# Fitting a minibinder to a Neisseria OST-HTH/LOTUS domain protein

The target is an OST-HTH/LOTUS domain-containing protein from Neisseria, and the sequence used here may be just one domain of it. Its partner is a helical minibinder of 75 residues.

Target sequence: MDSGSNHAAGTAPNSGIRKKTANELKCDTALMNLLREAIANCRDEDGWAPLSHVGKVINNQSSFDSRNYGYEKLGDLFRAIDIFETKLSENKSQLYVKNKRTK

Starting binder: SLSDEEILKLLEELIEIVEKEYPDDEKAIDHLYDGEDIFKNGSKEDLIRFLKSNYDDYPDVRKFLSKFIKKLENA

Modelled complex:
């Protein structure tokens, strides 16, 4: 319910939107499919995808905004869901994300 | 009634059956694994609610889901 109104405002938002828990996020099947598909589009042979590329894929497919889920940045959202793993590149300039369930 | 361990085992058996019968239905398989995580970090009632809310979206596995949900509700 809250995601639509805050999306339109463009405001620094999180005073009115609490952080959704990992279980609440996993219950949002459309969100979970969006995140997994975006990683799959960008991942290397080891399963790691640059977060910047994942974000572009997501934004091309939807009006997604991590702040509607209570997370200031997309990386924070991924970090909150225990299905996903994150790491910094060696020079610490980029965040990478992986779907832990990748076979 | 069923313990958490027994419920988890039944769910893992369900996932195995679906992976064998419908290996290409990645969304259905992912949905079941999401249910497993929801159960592990929540309750039987959370799992039932989750599986019921998306039931119609997974026609390949609908019959298996219906039987599983009934088993949970009757336990």
């Amino acid at each position: 319910m809250d995601s639509g109104s805050n999306h339109a405002a463009g405001t620094a938002p999180n005073s009115g939107i609490r952080k959704k828990t990992a279980n609440e996020l996993k219950c949002d099947t459309a969100l979970m499919n969006l995140l997994r598909e975006a990683i799959a589009n960008c991942r290397d042979e080891d399963g790691w995808a640059p977060l910047s590329h994942v974000g572009k894929v997501i934004n091309n497919q939807s009006s997604f905004d991590s702040r509607n889920y209570g997370y200031e940045k997309l990386g924070d959202l991924f970090r909150a869901i225990d299905i996903f793993e994150t790491k910094l590149s060696e020079n610490k300039s980029q965040l990478y994300v992986k779907n832990k369930r990748t076979k | 009634s069923l313990s958490d361990e027994e419920i988890l085992k039944l769910l893992e058996e369900l996932i195995e059956i679906v992976e064998k019968e419908y290996p290409d239905d990645e969304k259905a398989i992912d949905h079941l694994y999401d249910g497993e995580d929801i159960f592990k970090n929540g309750s039987k009632e959370d799992l039932i609610r989750f599986l019921k809310s998306n039931y119609d979206d997974y026609p390949d596995v609908r019959k298996f889901l219906s039987k599983f949900i009934k088993k949970l509700e009757n336990a």

The site takes in the target's helical residues Asn23, Lys26, Cys27, Thr29, Met32, Asn33, Arg36 and Glu37, along with Asp82, Ile83 and Arg101 in its loops. The binder faces it with its second and third helices.

Every structure and effect on binding here is a model's plausible guess, and none has been measured. Each design is made from, and compared with, the best one so far, called the working design.

## The patch around the target's Cys27

The first design puts serine in place of Ile38, a second-helix residue that rests against the target's Lys26 and Cys27 and makes a backbone hydrogen bond to its Asn23. This is predicted to impair binding severely. The model finds no dependable placement for the binder, probably because small, polar serine cannot cover the nonpolar surface that isoleucine does.

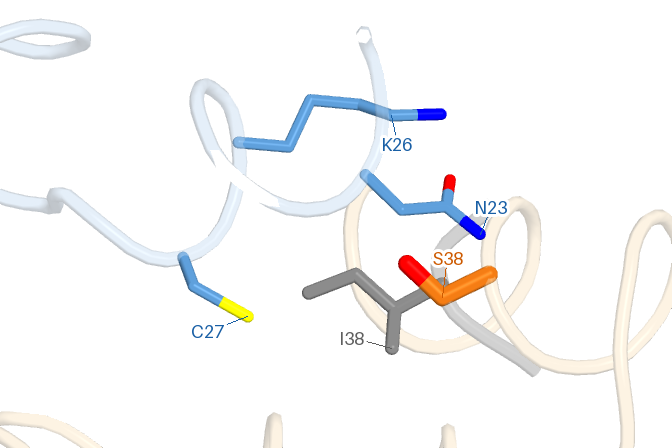
Serine in place of Ile38 near the target's Asn23, Lys26 and Cys27, with the old side chain gray, the new one orange and target residues blue. Only one of the repeated predictions is pictured each time, with dashes for its possible hydrogen bonds; a bond that most other predictions lack is treated as absent in the text.

On the third helix, leucine goes in place of Phe50, which also lies against the target's Cys27. The design comes out ahead in the prediction and becomes the working design. Leucine keeps that contact, while the binder's His31 gains a hydrogen bond to the target's Asn33 and its Asn54 loses one to Thr29. A smaller, more flexible nonpolar side chain may let the helices settle closer.

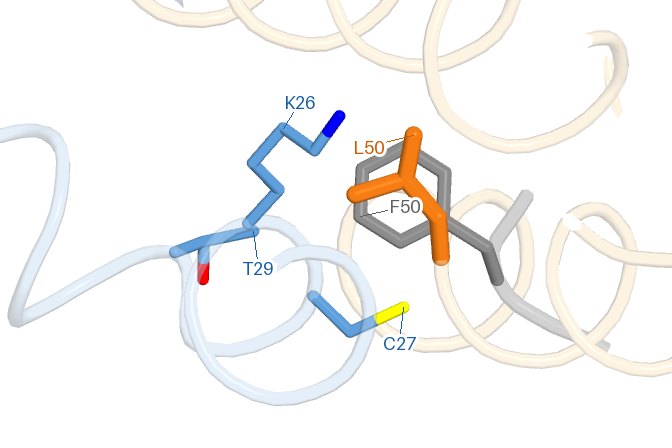
Leucine in place of Phe50, with the target's Lys26, Cys27 and Thr29.

## The second helix and its neighbors

Next comes aspartate in place of Lys27, which touches the target's Asn33 and forms a salt bridge with its Glu37. The replacement is expected to reduce affinity and is dropped. Aspartate still reaches Asn33, but an acid cannot pair with Glu37, which may account for the setback.

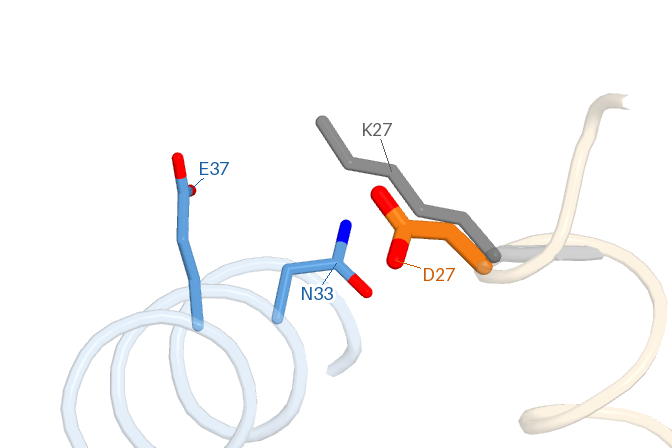
Aspartate in place of Lys27, beside the target's Asn33 and Glu37.

Two replacements arrive together: valine in place of Ile38, now lying against the target's Asn23 and Lys26, and asparagine in place of Ser53, which only grazes its Cys27 and Thr29. The pair is superior by the score and is carried forward. Valine preserves isoleucine's contacts, and asparagine reaches far enough to hydrogen bond with the backbone of the target's Cys27. That bond is an appealing explanation, though either change could be responsible.

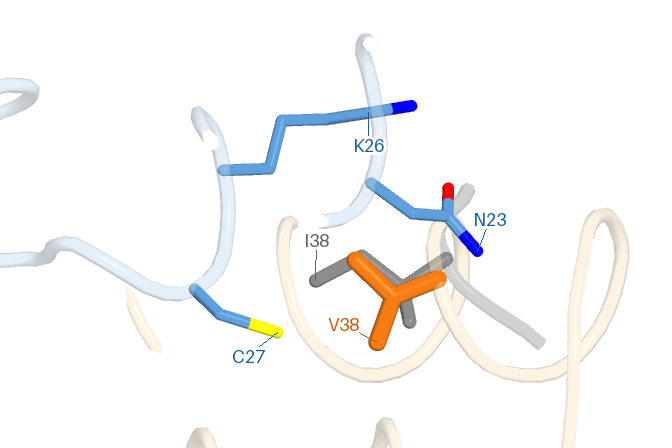
Valine in place of Ile38, with the target's Asn23, Lys26 and Cys27.

Another design has phenylalanine in place of Tyr22, a loop residue off the interface, and glutamate in place of Asn41, which makes a backbone hydrogen bond to the target's Asn23. It comes out behind in the prediction. Glutamate forms a salt bridge with the target's Lys26 but also nears the like-charged Asp82, and the binder's Asp46 loses its hydrogen bond to Asn23. The cost could lie in these trades or in the loop.

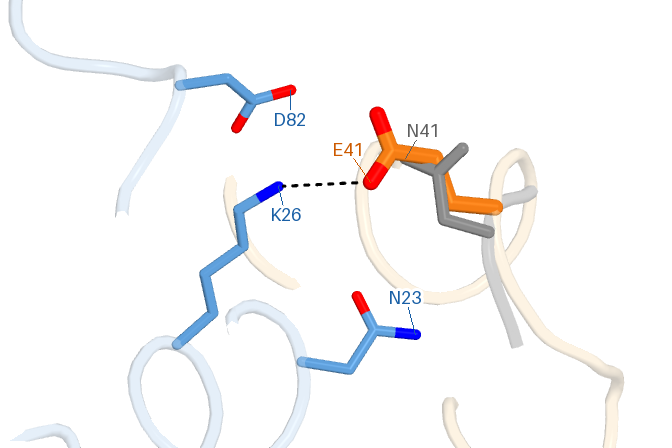
Glutamate in place of Asn41, among the target's Asn23, Lys26 and Asp82.

Aspartate in place of Lys27 returns, now with serine in place of both Asp46 and Pro59. The lysine pairs with the target's Glu37, Asp46 hydrogen bonds to its Asn23, and the proline has no lasting target contact. The combination is predicted to impair binding greatly. Both interactions vanish, and the new aspartate sits near Glu37, where repulsion may add to the loss. Removing proline could also loosen the binder's fourth helix.

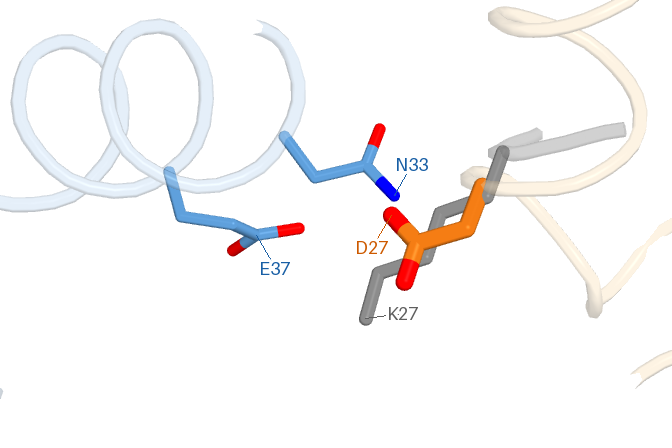
Aspartate in place of Lys27, near the target's Asn33 and Glu37.

## Along the third helix

Glutamine in place of Arg49 is paired with lysine in place of Leu50. The arginine skims the target's Cys27, and the leucine sits firmly against it. The result is far inferior by the score. Glutamine makes no regular contact, while lysine stays on Cys27 and hydrogen bonds to the target's Thr29 and the backbone of its Lys26. Those bonds may not repay the cost of pulling a charged group away from water.

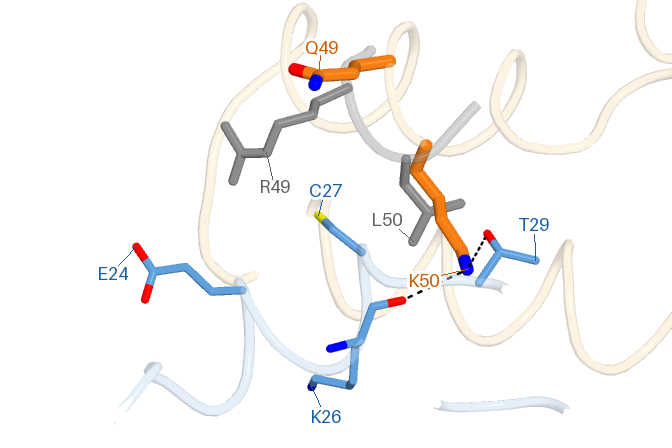
Lysine in place of Leu50 and glutamine in place of Arg49, with the target's Glu24, Lys26, Cys27 and Thr29.

Arginine in place of Glu45 reverses a charge at a position with no regular target contact. Predicted binding is essentially unchanged, and the working design stands. The arginine finds no partner either, so this position probably faces solvent.

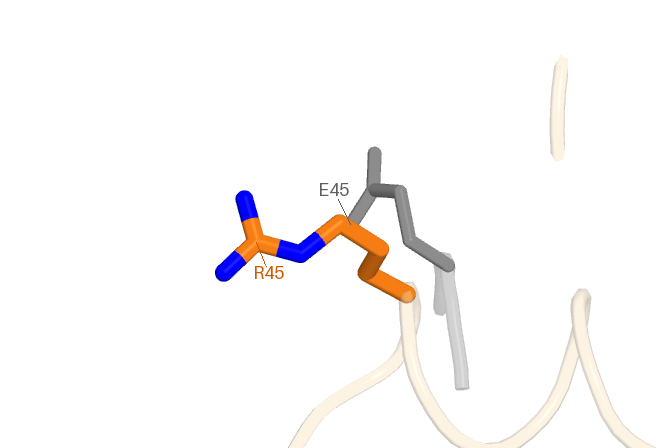
Arginine in place of Glu45, with no target residue near enough to draw.

## Across both binding helices

The next design carries alanine in place of Asp34, which forms salt bridges with the target's Arg36 and Arg101, and isoleucine in place of Leu50, against its Cys27. Affinity is expected to fall sharply, and the model cannot settle on a complex. Alanine cannot balance the arginines, and isoleucine, branched close to the backbone, may fit differently from leucine. Either could be the cause.

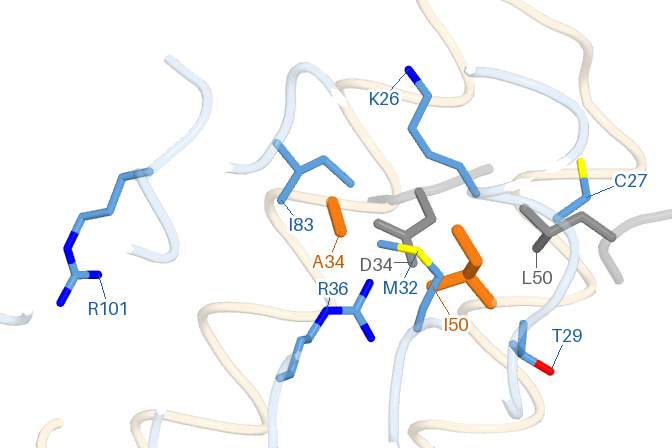
Alanine in place of Asp34 and isoleucine in place of Leu50, with target residues including Cys27, Arg36 and Arg101.

Tryptophan goes in place of Asn41 and tyrosine in place of Asn53. The former asparagine is hydrogen bonded to the target's Asn23, the latter to the backbone of its Cys27. This design comes out far behind in the prediction, with no trustworthy arrangement of the two chains. One or both rings may be too bulky for the space.

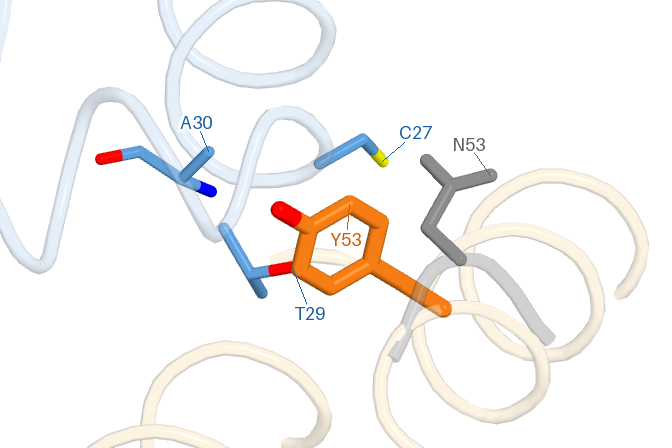
Tyrosine in place of Asn53, laid onto the earlier design's pose near the target's Cys27, Thr29 and Ala30.

Aspartate in place of Lys27 is now tried alone on the current working design, where the lysine still meets the target's Asn33 and Glu37. It is predicted to impair binding heavily. The salt bridge is gone and the aspartate scarcely reaches Asn33, suggesting that this version of the binder relies on lysine's length, its charge or both.

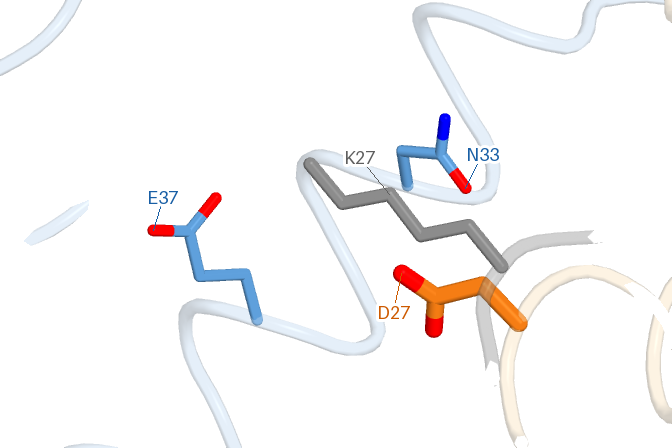
Aspartate in place of Lys27, shown with the target's Asn33 and Glu37.

## Facing the target's Arg36 and Arg101

One design combines glutamate in place of Asp30, aspartate in place of Tyr33 and alanine in place of Gly42. Asp30 pairs with the target's Arg36, the tyrosine leans on its Arg101, and the glycine brushes its Asn23. The outcome is much inferior by the score, and no reliable binding position emerges. Acids might seem suited to arginines, but a longer reach at 30 or a missing ring at 33 could spoil the fit, as could the added methyl at 42.

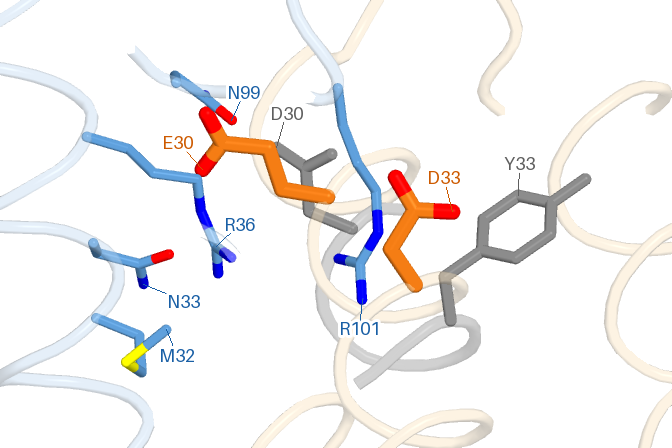
Glutamate in place of Asp30 and aspartate in place of Tyr33, laid onto the earlier pose near the target's Asn33, Arg36 and Arg101.

Arginine in place of Tyr33 accompanies serine in place of Val38. The tyrosine lies along the target's Arg101, and the valine against its Asn23 and Lys26. These replacements are expected to reduce affinity drastically, and the binder's placement is again uncertain. Serine at 38 had this effect alone earlier, so it may suffice here, although arginine facing arginine could contribute.

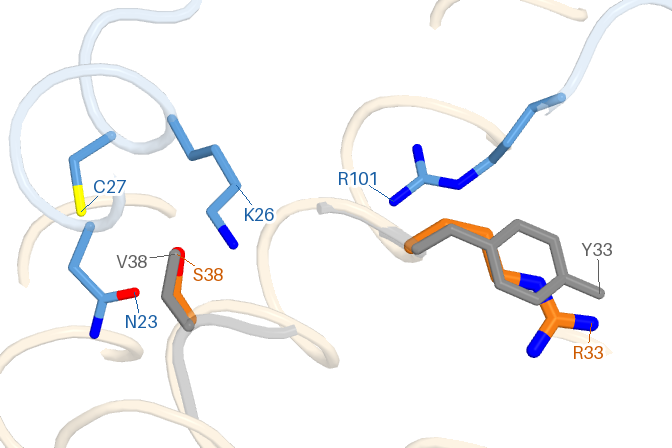
Serine in place of Val38 and arginine in place of Tyr33, laid onto the earlier pose with the target's Asn23, Lys26, Cys27 and Arg101.

## Around the target's Thr29 and Cys27

Asparagine goes in place of His31, which rests against the target's Thr29. The prediction is about level, so histidine stays. Asparagine keeps that contact and hydrogen bonds to the target's Asn33, while the binder's Asn54 slips off Thr29. Either polar side chain appears adequate.

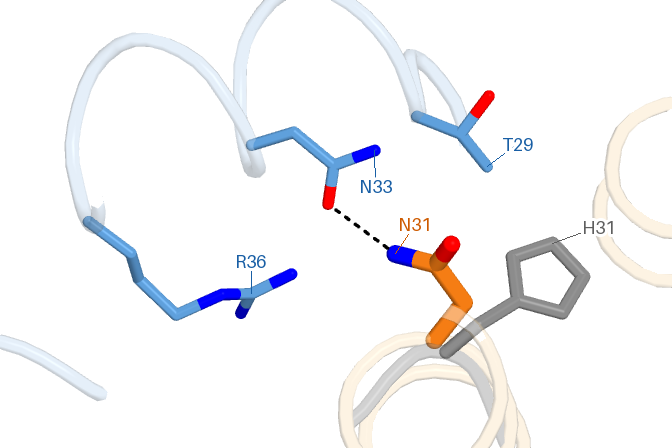
Asparagine in place of His31, with the target's Thr29, Asn33 and Arg36.

Isoleucine in place of Arg49, at the fringe of the target's Cys27, comes with tyrosine in place of Lys70, off the interface on the fourth helix. The pair is predicted to improve binding, and both enter the working design. Isoleucine now presses against Cys27, plausibly extending the nonpolar cover beside the binder's Leu50. The tyrosine stays clear of the target, though an indirect contribution cannot be excluded.

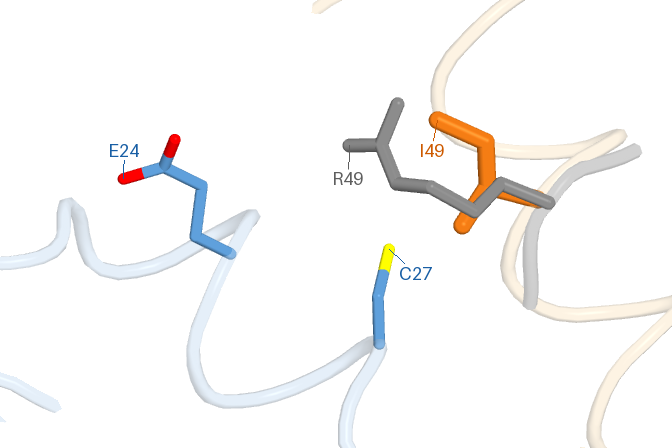
Isoleucine in place of Arg49, near the target's Glu24 and Cys27.

The following design has phenylalanine in place of Tyr33, methionine in place of Gly42 and glutamate in place of Asn54. The tyrosine contacts the target's Arg101, while the other two only brush its Asn23 and Thr29, respectively. It falls far behind in the prediction, and the binder docks differently. Phenylalanine loses touch with the target, methionine meets Asn23, and glutamate bridges Lys26 and Arg101 close to Asp82. These salt bridges belong to a different arrangement and apparently do not make up for the one given up.

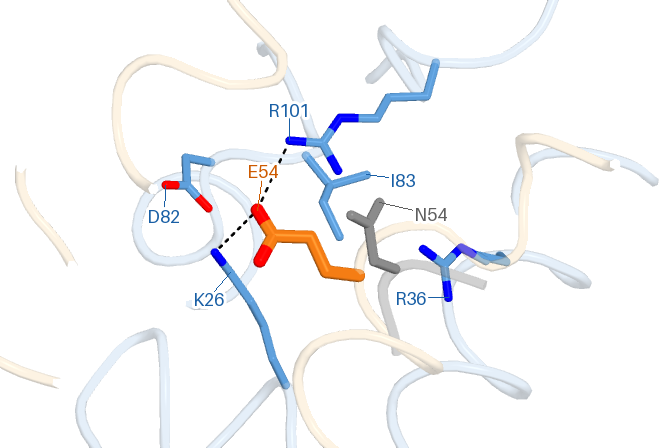
Glutamate in place of Asn54, with the old binder laid onto the new pose near the target's Lys26, Arg36, Asp82, Ile83 and Arg101.

## The charged edges

Glutamate in place of Asn41 reappears, with serine in place of Asp46 and methionine in place of Asn54. Asn41 now only grazes the target's Asn23, Lys26 and Asp82, while Asp46 hydrogen bonds to its Asn23 and Asn54 skims its Thr29. The set is expected to enhance affinity and becomes the working design. Glu41 and the binder's Asp37 both pair with the target's Lys26, and Val38 settles against its Cys27. Serine and methionine make only slight contact. Since Glu41 and Ser46 each appeared in a poorer design, the benefit probably depends on context.

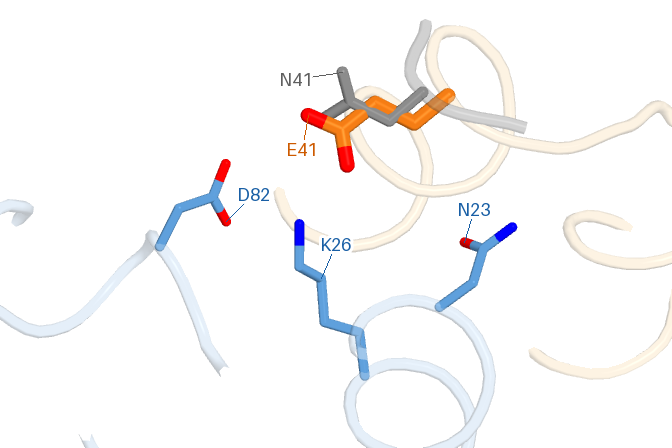
Glutamate in place of Asn41, with the target's Asn23, Lys26 and Asp82.

Aspartate in place of Lys27, still the partner of the target's Asn33 and Glu37, is combined with isoleucine in place of Glu36, which has no lasting target contact. Predicted binding hardly moves, and neither is kept. Aspartate again sits near Glu37, but the binder's Val38 and Ser46 gain hydrogen bonds to the target's Asn23. These or the isoleucine may compensate, though the contacts do not clearly explain the tolerance.

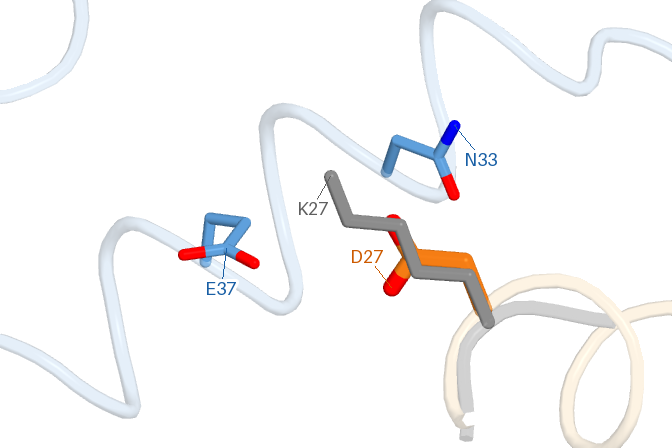
Aspartate in place of Lys27, next to the target's Asn33 and Glu37.

Lysine goes in place of Glu41, which pairs with the target's Lys26 and lies near its Asp82. The two designs are roughly equal by the score, so glutamate remains. Lysine pairs with Asp82 instead, sits near the like-charged Lys26 and makes a backbone hydrogen bond to Asn23. Between opposite charges, either choice seems to earn both an attraction and a repulsion.

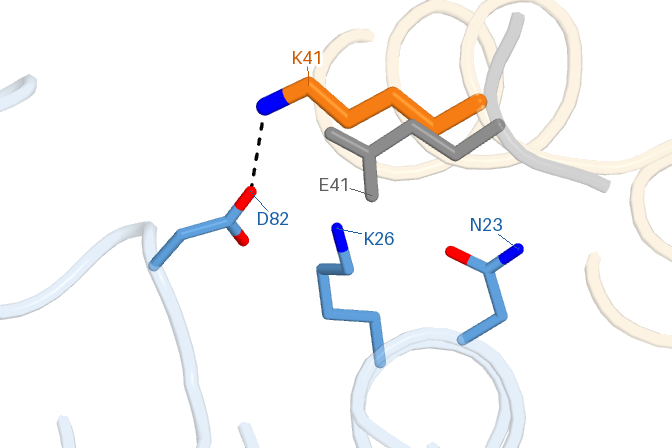
Lysine in place of Glu41, among the target's Asn23, Lys26 and Asp82.

## The interface as a whole

The best design carries Val38, Glu41, Ser46, Ile49, Leu50, Asn53, Met54 and Tyr70. It comes out far ahead of the starting binder in the prediction, with a confidently modelled interface.

Final binder: SLSDEEILKLLEELIEIVEKEYPDDEKAIDHLYDGEDVFKEGSKESLIILLKNMYDDYPDVRKFLSKFIYKLENA

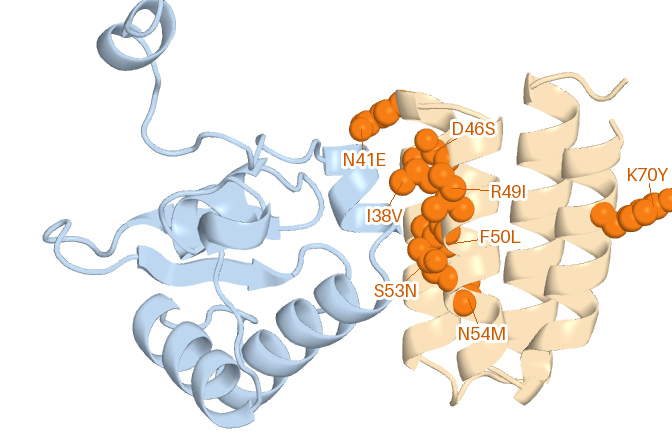
The whole final complex, with the target pale blue, the binder pale orange and side chains that differ from the start as orange spheres.

The predictions favor medium-sized nonpolar side chains around the target's Cys27: valine or isoleucine at binder position 38, isoleucine at 49 and leucine at 50, with Asn53 bonding to the target's backbone alongside. They also favor keeping the binder's Asp30, Asp34 and Asp37 opposite the target's Arg36, Arg101 and Lys26, and its Tyr33 against Arg101, although none of these is tested alone. Lysine is the safer choice at binder position 27, facing the target's Glu37. Position 31 accepts histidine or asparagine, and 41 and 45 accept either charge.

The clearest things to avoid are serine at binder position 38 and, in most settings, aspartate at 27. Lysine or isoleucine at 50 and large rings at 41 and 53 also call for caution, having appeared only in combinations with much weaker predicted binding.